The target was the carph-isopro domain-containing protein from an unclassified Methylobacterium.

Target sequence: MSKVKGIIDRFDSAYEVARALNLRNTTQVAQMIKRDSIPAWHWVRLVEAGKERGIVITFEELARMHARPTLTTARPIQLAH

Starting antibody Fv, numbered sequentially along each chain: VH: DVQLKQSGPGLVQPSQSLSITCTVSGFSLTSYGVHWVRQSPGKGLEWLGVIDSRGITYYNAAFISRLTISKDNSKSQVFFKMNSLQANDTGIYYCGRQGPGGGIDYWGQGTSVTVSS VL: DIQMTQTTSSLSASLGDRVTISCRASQDVGVFLNWYQQKPDGTVKLLIYYEDDLASGVPSRFSGSGSGTDYSLTISNLEQEDIATYFCQQRFSESGTFGGGTKLEIK

In silico complex, binder last:
Amino acid sequence: MSKVKGIIDRFDSAYEVARALNLRNTTQVAQMIKRDSIPAWHWVRLVEAGKERGIVITFEELARMHARPTLTTARPIQLAH
Amino acid sequence: DVQLKQSGPGLVQPSQSLSITCTVSGFSLTSYGVHWVRQSPGKGLEWLGVIDSRGITYYNAAFISRLTISKDNSKSQVFFKMNSLQANDTGIYYCGRQGPGGGIDYWGQGTSVTVSS
Amino acid sequence: DIQMTQTTSSLSASLGDRVTISCRASQDVGVFLNWYQQKPDGTVKLLIYYEDDLASGVPSRFSGSGSGTDYSLTISNLEQEDIATYFCQQRFSESGTFGGGTKLEIK
Repeated sequence: MSKVKGIIDRFDSAYEVARALNLRNTTQVAQMIKRDSIPAWHWVRLVEAGKERGIVITFEELARMHARPTLTTARPIQLAH
Repeated sequence: DVQLKQSGPGLVQPSQSLSITCTVSGFSLTSYGVHWVRQSPGKGLEWLGVIDSRGITYYNAAFISRLTISKDNSKSQVFFKMNSLQANDTGIYYCGRQGPGGGIDYWGQGTSVTVSS
Repeated sequence: DIQMTQTTSSLSASLGDRVTISCRASQDVGVFLNWYQQKPDGTVKLLIYYEDDLASGVPSRFSGSGSGTDYSLTISNLEQEDIATYFCQQRFSESGTFGGGTKLEIK
């Protein structure tokens, strides 16, 4: 499931999210949904817009949504003899 | 269970007001917006407006001069009032809960409204 | 104003058929396209949201798609319970416009 859809659906509409982020319309919101990514430059505004509306969105939540899985590196280092 | 139950008059005289109460259960009005939509033979489905979880209302511009949506969170009731009804306002009026994608995921049973011609 | 057009107002098909119902938007509405089912008794149910996501409890024989301004609802194995009128809705704008509906009947 898209994590961005989960954020958008906390607002009363995608149009309301666009308004909160000072976007002309919902085109960029649709792109965020398709990419499953909210550009980091929107995060402060999104958290603030949530507070204004009684919607809880945290910076930790946003960061975790965009975090990559931890990669395990197991290749041994070959020492010179 | 999520339910929206509608009450209100079915027959309205021209120029009179329509009042419908939507009583909700299984969810809180402080957590979900409620939409109003009507269906008529001549115009199909028309979105009329919404009252959001915060109590902020948004209206279809064509109806804003004669439509008021309000609610009482403690009674789990949403109120719809439309003034100056005419024959072309005849139709079925629905309340519905806002869900994913901005869709209306649960609908009331509908209130059939006839405005005599 | 965003207009949603369903040019086919009624459609007849046989049980087991694959049926496609079309909806055209007057402008790009992105992923903000929902589909609804209205049964003959008047009950309305959300089927699809965000263009192609199935709503809770909706059978997997329903699917949604879109390309450009053209959107489709597909029923892959038509059943008797699918007799209904199907509506698209855009939610790109705040006021959400519905298509005119496509009534589906079974031969």

All structures and binding changes described here were computed predictions, not experimental observations.

## Mutant 1

The mutant with S to V at VH position 53 and F to Q at VL position 32 was predicted to bind far less strongly than the running best, here the starting design. VH S53 had only grazed target D12, whereas VL F32 had packed against target A14, T26, V29, A30 and I33. The mutant could not be placed reliably and was dropped. A polar amide probably suited that largely nonpolar patch poorly.

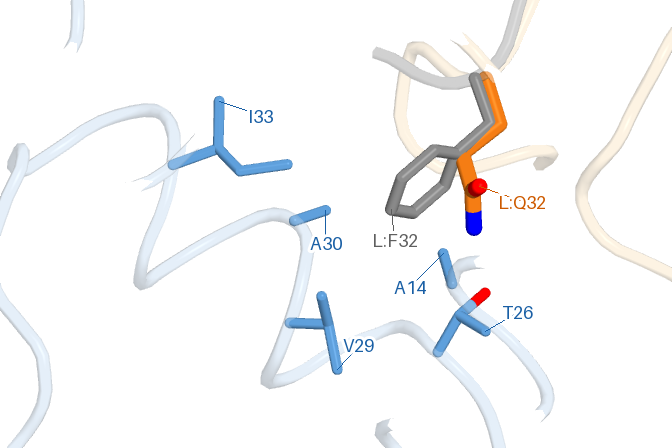
F to Q at VL position 32 beside target A14, T26, V29, A30 and I33, with the old side chain gray, the new one orange and target residues blue. Each close-up shows one of several predicted models, with close polar atoms joined by dashes; the text counts only contacts that most of the models share.

## Mutant 2

With S to D at VH position 53 and F to Y at VL position 92, predicted affinity was greatly lowered. VL F92 had rested on target N25 and T26, its backbone hydrogen-bonding to T26. No dependable complex emerged. The added hydroxyl may have fitted badly, or VH D53 may have been repelled by target D12. Neither mutation was kept.

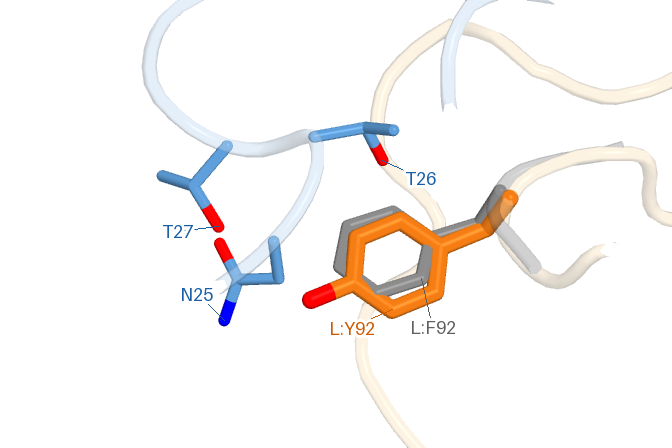
F to Y at VL position 92, with target N25, T26 and T27.

## Mutant 3

Owing to S to N at VH position 53 and D to N at VL position 53, the modelled complex weakened sharply. VL D53 had formed a salt bridge with target K5, which a neutral amide could not reproduce. That loss was a plausible cause, although the binding mode was uncertain and the VH mutation may have contributed. The pair was discarded.

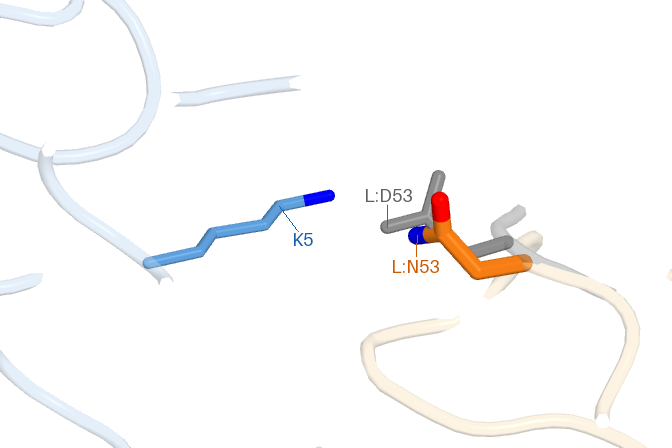
D to N at VL position 53, with target K5.

## Mutant 4

When F to V at position 32 and Y to R at position 50 were put into VL, predicted affinity fell steeply. VL Y50 had packed on target K5, D9 and I33 and hydrogen-bonded to D9, while VL F32 covered the adjoining nonpolar patch. The mutant had no trustworthy placement and was dropped. Valine was probably too small to replace the ring, and arginine may have brought unwelcome positive charge near target K5.

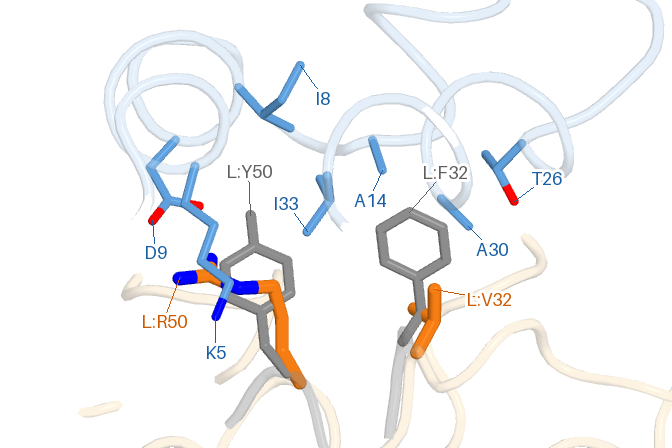
F to V at VL position 32 and Y to R at VL position 50, with target residues including K5, D9, A14, A30 and I33.

## Mutant 5

Relative to the running best, Y to W at VH position 58 and Y to N at VL position 50 gave a much poorer predicted binder. VH Y58 had lain at the margin of target E16 and R19. The new contacts could not be established, but the short VL N50 seemed unlikely to span target K5, D9 and I33 as tyrosine had. Both tyrosines were retained.

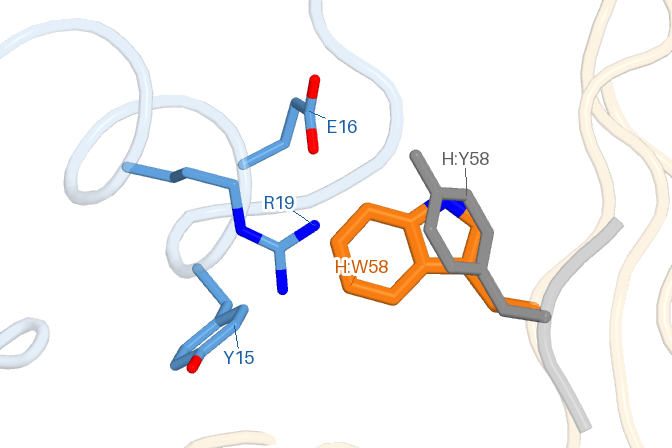
Y to W at VH position 58, with target Y15, E16 and R19.

## Mutant 6

The mutant with R to Y at VL position 91 and S to Y at VL position 93 was expected to bind much less strongly than the running best. In CDR-L3, R91 had only brushed target D12 and S13, and S93 target Y15. No reliable binding mode was found. The added rings may have crowded the loop, whose F92 and E94 both engaged the target. The starting design remained the running best.

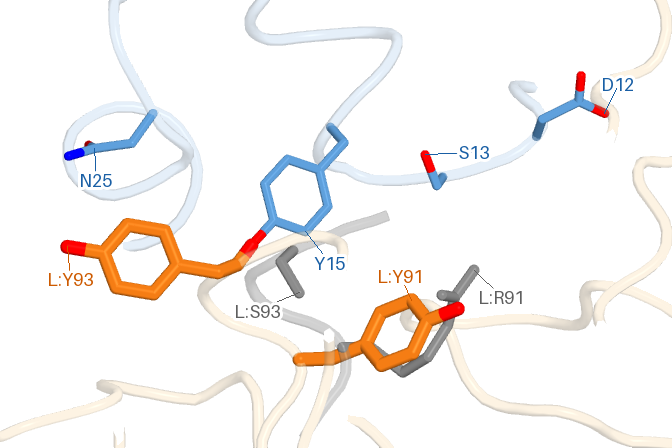
R to Y at VL position 91 and S to Y at VL position 93, with target D12, S13, Y15 and N25.

## Mutant 7

With S to T at VH position 53 and I to T at VH position 56, predicted affinity was raised. Where serine had scarcely reached target D12, VH T53 packed against it and hydrogen-bonded to it through both side chain and backbone. Threonine kept the hydroxyl and added a methyl group, which may have steadied it against the carboxylate. VH position 56 made no lasting target contact before or after, so the contacts pointed to VH T53, though its effect was not isolated. This mutant became the running best.

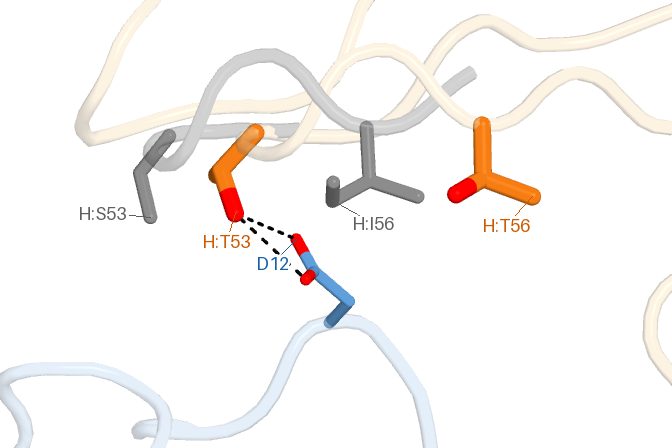
S to T at VH position 53 and I to T at VH position 56, with target D12.

## Mutant 8

Owing to R to I at VH position 54 and S to G at VL position 93, the modelled complex strengthened. VH R54 had formed salt bridges with target D12 and E16, but had also sat near the positive charges of target R19 and R53. VH I54 gave up the bridges and kept the packing on target R53, so relief of repulsion may have outweighed the loss. VL G93, like serine, only skimmed target Y15.

Around target D12, VH Q98 gained packing and VL R91 gained a hydrogen bond to the target backbone, while VH D52 lost its packing and VH T53 its backbone hydrogen bond. Both mutations were carried forward.

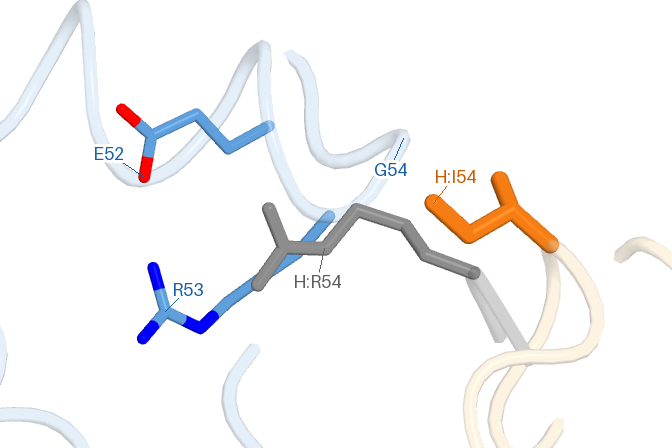
R to I at VH position 54, with target E52, R53 and G54.

## Mutant 9

When G to N at VH position 101 and D to H at VL position 53 were introduced, predicted affinity dropped sharply. The backbone of VH G101 had hydrogen-bonded to target D9, a close approach that a side chain might obstruct. Histidine also removed the negative charge that had paired with target K5. The complex could not be modelled with confidence, and the pair was rejected.

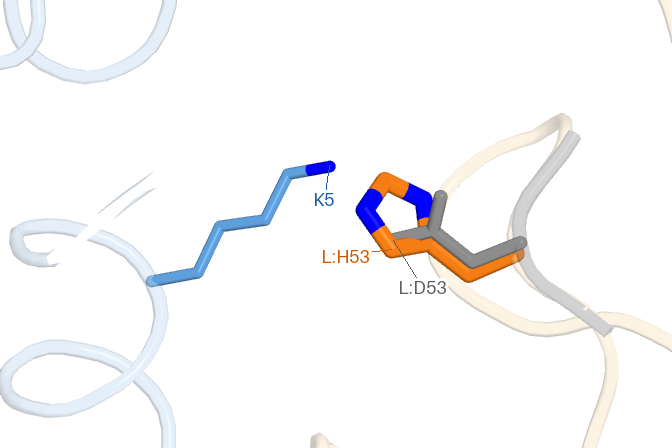
D to H at VL position 53, with target K5.

## Mutant 10

Relative to the running best, I to L at VH position 54 and F to D at VL position 92 made a far poorer predicted binder. VH L54 still packed on target R53 and also reached G54. VL D92 still touched target T26, but a side-chain hydrogen bond replaced the backbone one, and the packing on T27 disappeared. Exchanging a broad ring for a small charged group seemed the likelier cost. Neither mutation was kept.

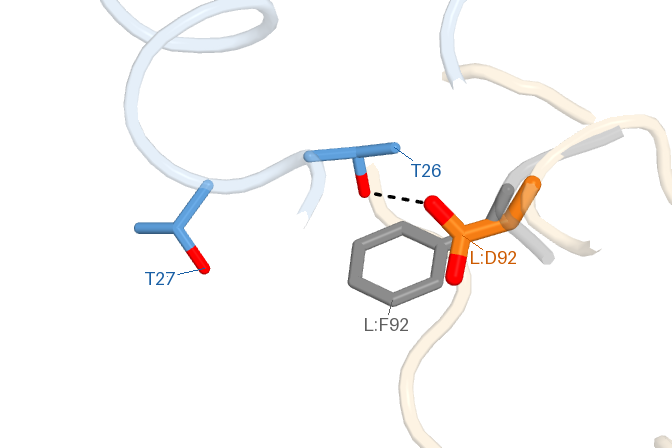
F to D at VL position 92, with target T26 and T27.

## Mutant 11

The mutant with Y to W at VH position 58 and G to N at VL position 93 appeared, in the prediction, to bind far less strongly than the running best. VH W58 gained packing on target R19, and VL N93 stayed at the fringe of target Y15. However, VL R91 lost its hydrogen bond to target D12, VL F92 shifted from target T27 toward N25, and VH D52 approached the like-charged target E16. These indirect changes may have outweighed the new contact. The mutant was set aside.

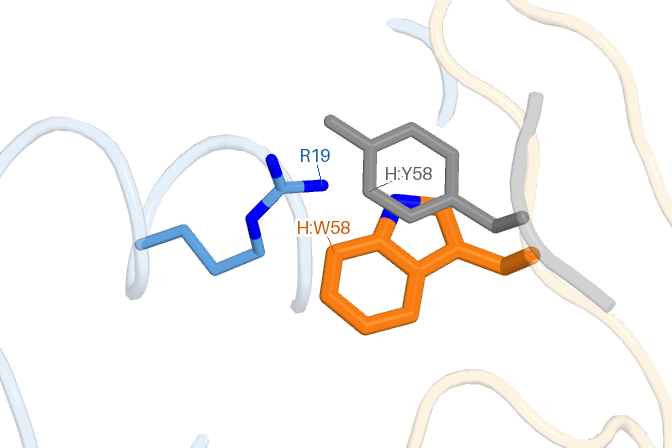
Y to W at VH position 58, with target R19.

## Mutant 12

With R to K at VL position 91 and G to M at VL position 93, computed affinity was greatly lowered. VL M93 packed on target Y15, and VL V31 on target I33, while VH T53 gained a hydrogen bond to the backbone of target R53. Yet VL K91 lost arginine's bond to the backbone of target D12, and VH D52 again neared target E16. Preserving the charge seemed insufficient, perhaps because lysine lacked the guanidinium group's reach and geometry. The running best was unchanged.

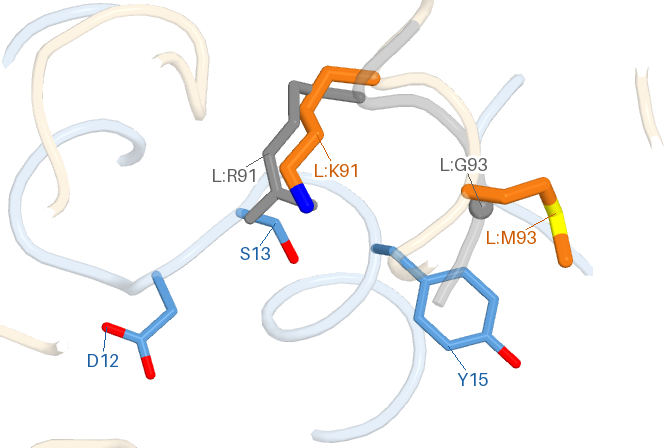
R to K at VL position 91 and G to M at VL position 93, with target D12, S13 and Y15.

## Mutant 13

Owing to F to G at VL position 32 and F to S at VL position 92, the predicted complex weakened severely. The two rings had covered target A14 and the stretch from T26 to I33. Glycine and serine offered little surface in their place, which probably explained why no convincing complex formed. Both phenylalanines stayed.

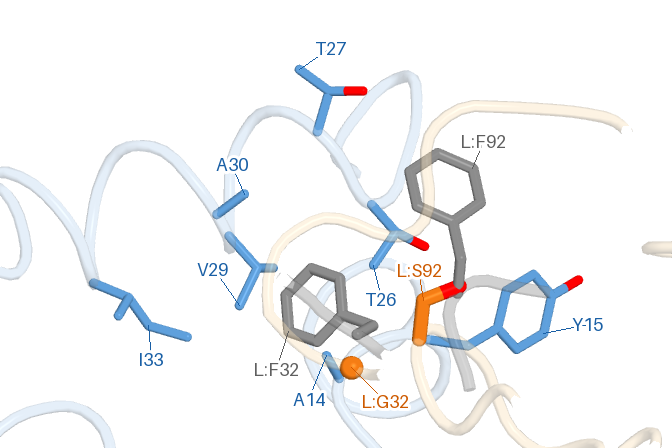
F to G at VL position 32 and F to S at VL position 92, with target residues including A14, T26, T27, A30 and I33.

## Mutant 14

When D to S at position 53 and F to H at position 92 were put into VL, expected affinity fell greatly. Serine could not maintain the salt bridge to target K5, and histidine offered target T26 and T27 a smaller, more polar ring. The mutant's placement was unresolved, and either change could have been responsible. It was not carried forward.

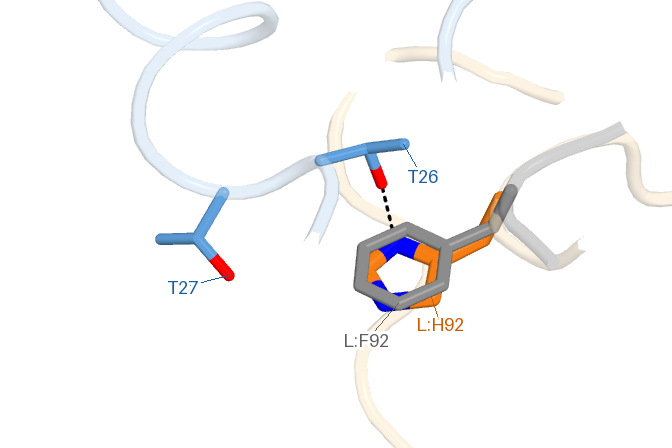
F to H at VL position 92, with target T26 and T27.

## Mutant 15

Relative to the running best, Y to I at VH position 58 and G to V at VL position 93 gave a much poorer predicted binder. The original residues had made only glancing contact with target E16 and Y15, respectively, and the mutant had no reliable position on the target. The contacts did not explain so large a loss, although branched side chains might have distorted the loops. The pair was discarded.

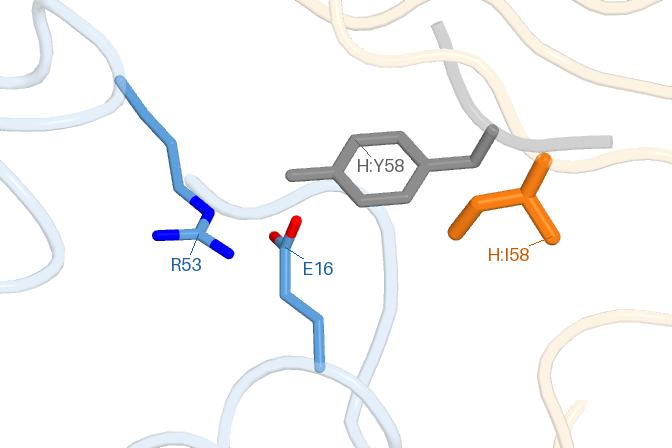
Y to I at VH position 58, with target E16 and R53.

## Mutant 16

The mutant with D to Y at VH position 52 and P to K at VH position 100 was predicted to bind more strongly than the running best. VH D52 had made no stable contact, whereas VH Y52 packed on target D12. VH K100 packed on target D9, which proline had only grazed. Removing a negative charge and adding a positive one plausibly suited these acidic residues, although VH K100 formed no salt bridge.

The binder also shifted on the target. VH T53 gained packing and hydrogen bonding with target D12, and VH Y58 hydrogen-bonded to target R19. VH I54 left target R53, VH Q98 lost its packing on target D12, and VL R91 lost its hydrogen bond there, so that bond was evidently dispensable in this arrangement. Both mutations were kept, and neither could be credited alone.

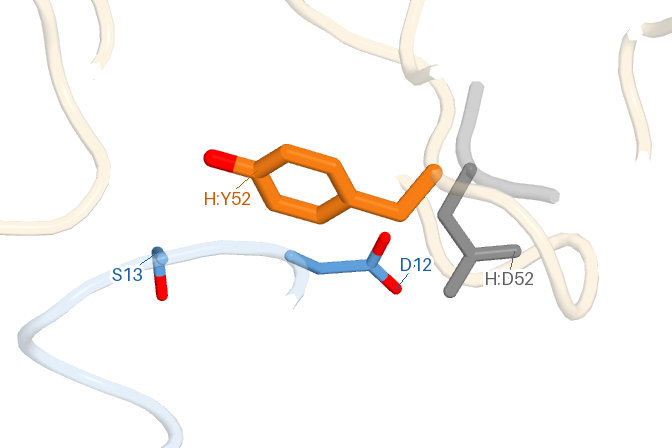
D to Y at VH position 52, with target D12 and S13.

## Overall design and target preferences

Mutant 16 was the overall best, with a confidently modelled interface and much stronger predicted binding than the starting design. It carried D to Y at 52, S to T at 53, R to I at 54, I to T at 56 and P to K at 100 in VH, and S to G at 93 in VL.

Final sequence: VH: DVQLKQSGPGLVQPSQSLSITCTVSGFSLTSYGVHWVRQSPGKGLEWLGVIYTIGTTYYNAAFISRLTISKDNSKSQVFFKMNSLQANDTGIYYCGRQGKGGGIDYWGQGTSVTVSS VL: DIQMTQTTSSLSASLGDRVTISCRASQDVGVFLNWYQQKPDGTVKLLIYYEDDLASGVPSRFSGSGSGTDYSLTISNLEQEDIATYFCQQRFGESGTFGGGTKLEIK

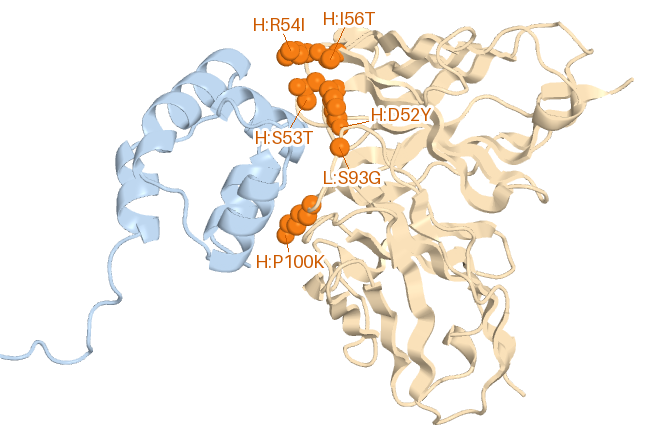
The final complex, with the target pale blue, the binder pale orange and side chains that differ from the start as orange spheres.

The predictions favored keeping the aromatic side chains of VL: F32 on the largely nonpolar patch around target A14, V29, A30 and I33, Y50 across target K5, D9 and I33, and F92 on target N25 and T26. VL V31 extended the packing to target K34. Acidic VL D53 and E94 paired with target K5 and R19, and VH Y58 gave R19 a hydrogen-bonding partner.

The predicted gains centered on CDR-H2. Target D12 was best served by neutral packing and hydrogen bonding from VH Y52, T53 and Q98, and target D9 by VH K100 and the backbone of VH G101.

The predictions disfavored replacing the VL rings, removing the charge at VL 53 and enlarging VL 93. They also suggested avoiding like charges near target D12, E16, R19 and R53, even at the price of salt bridges. Because every mutant carried two mutations, these preferences for individual positions remained inferences.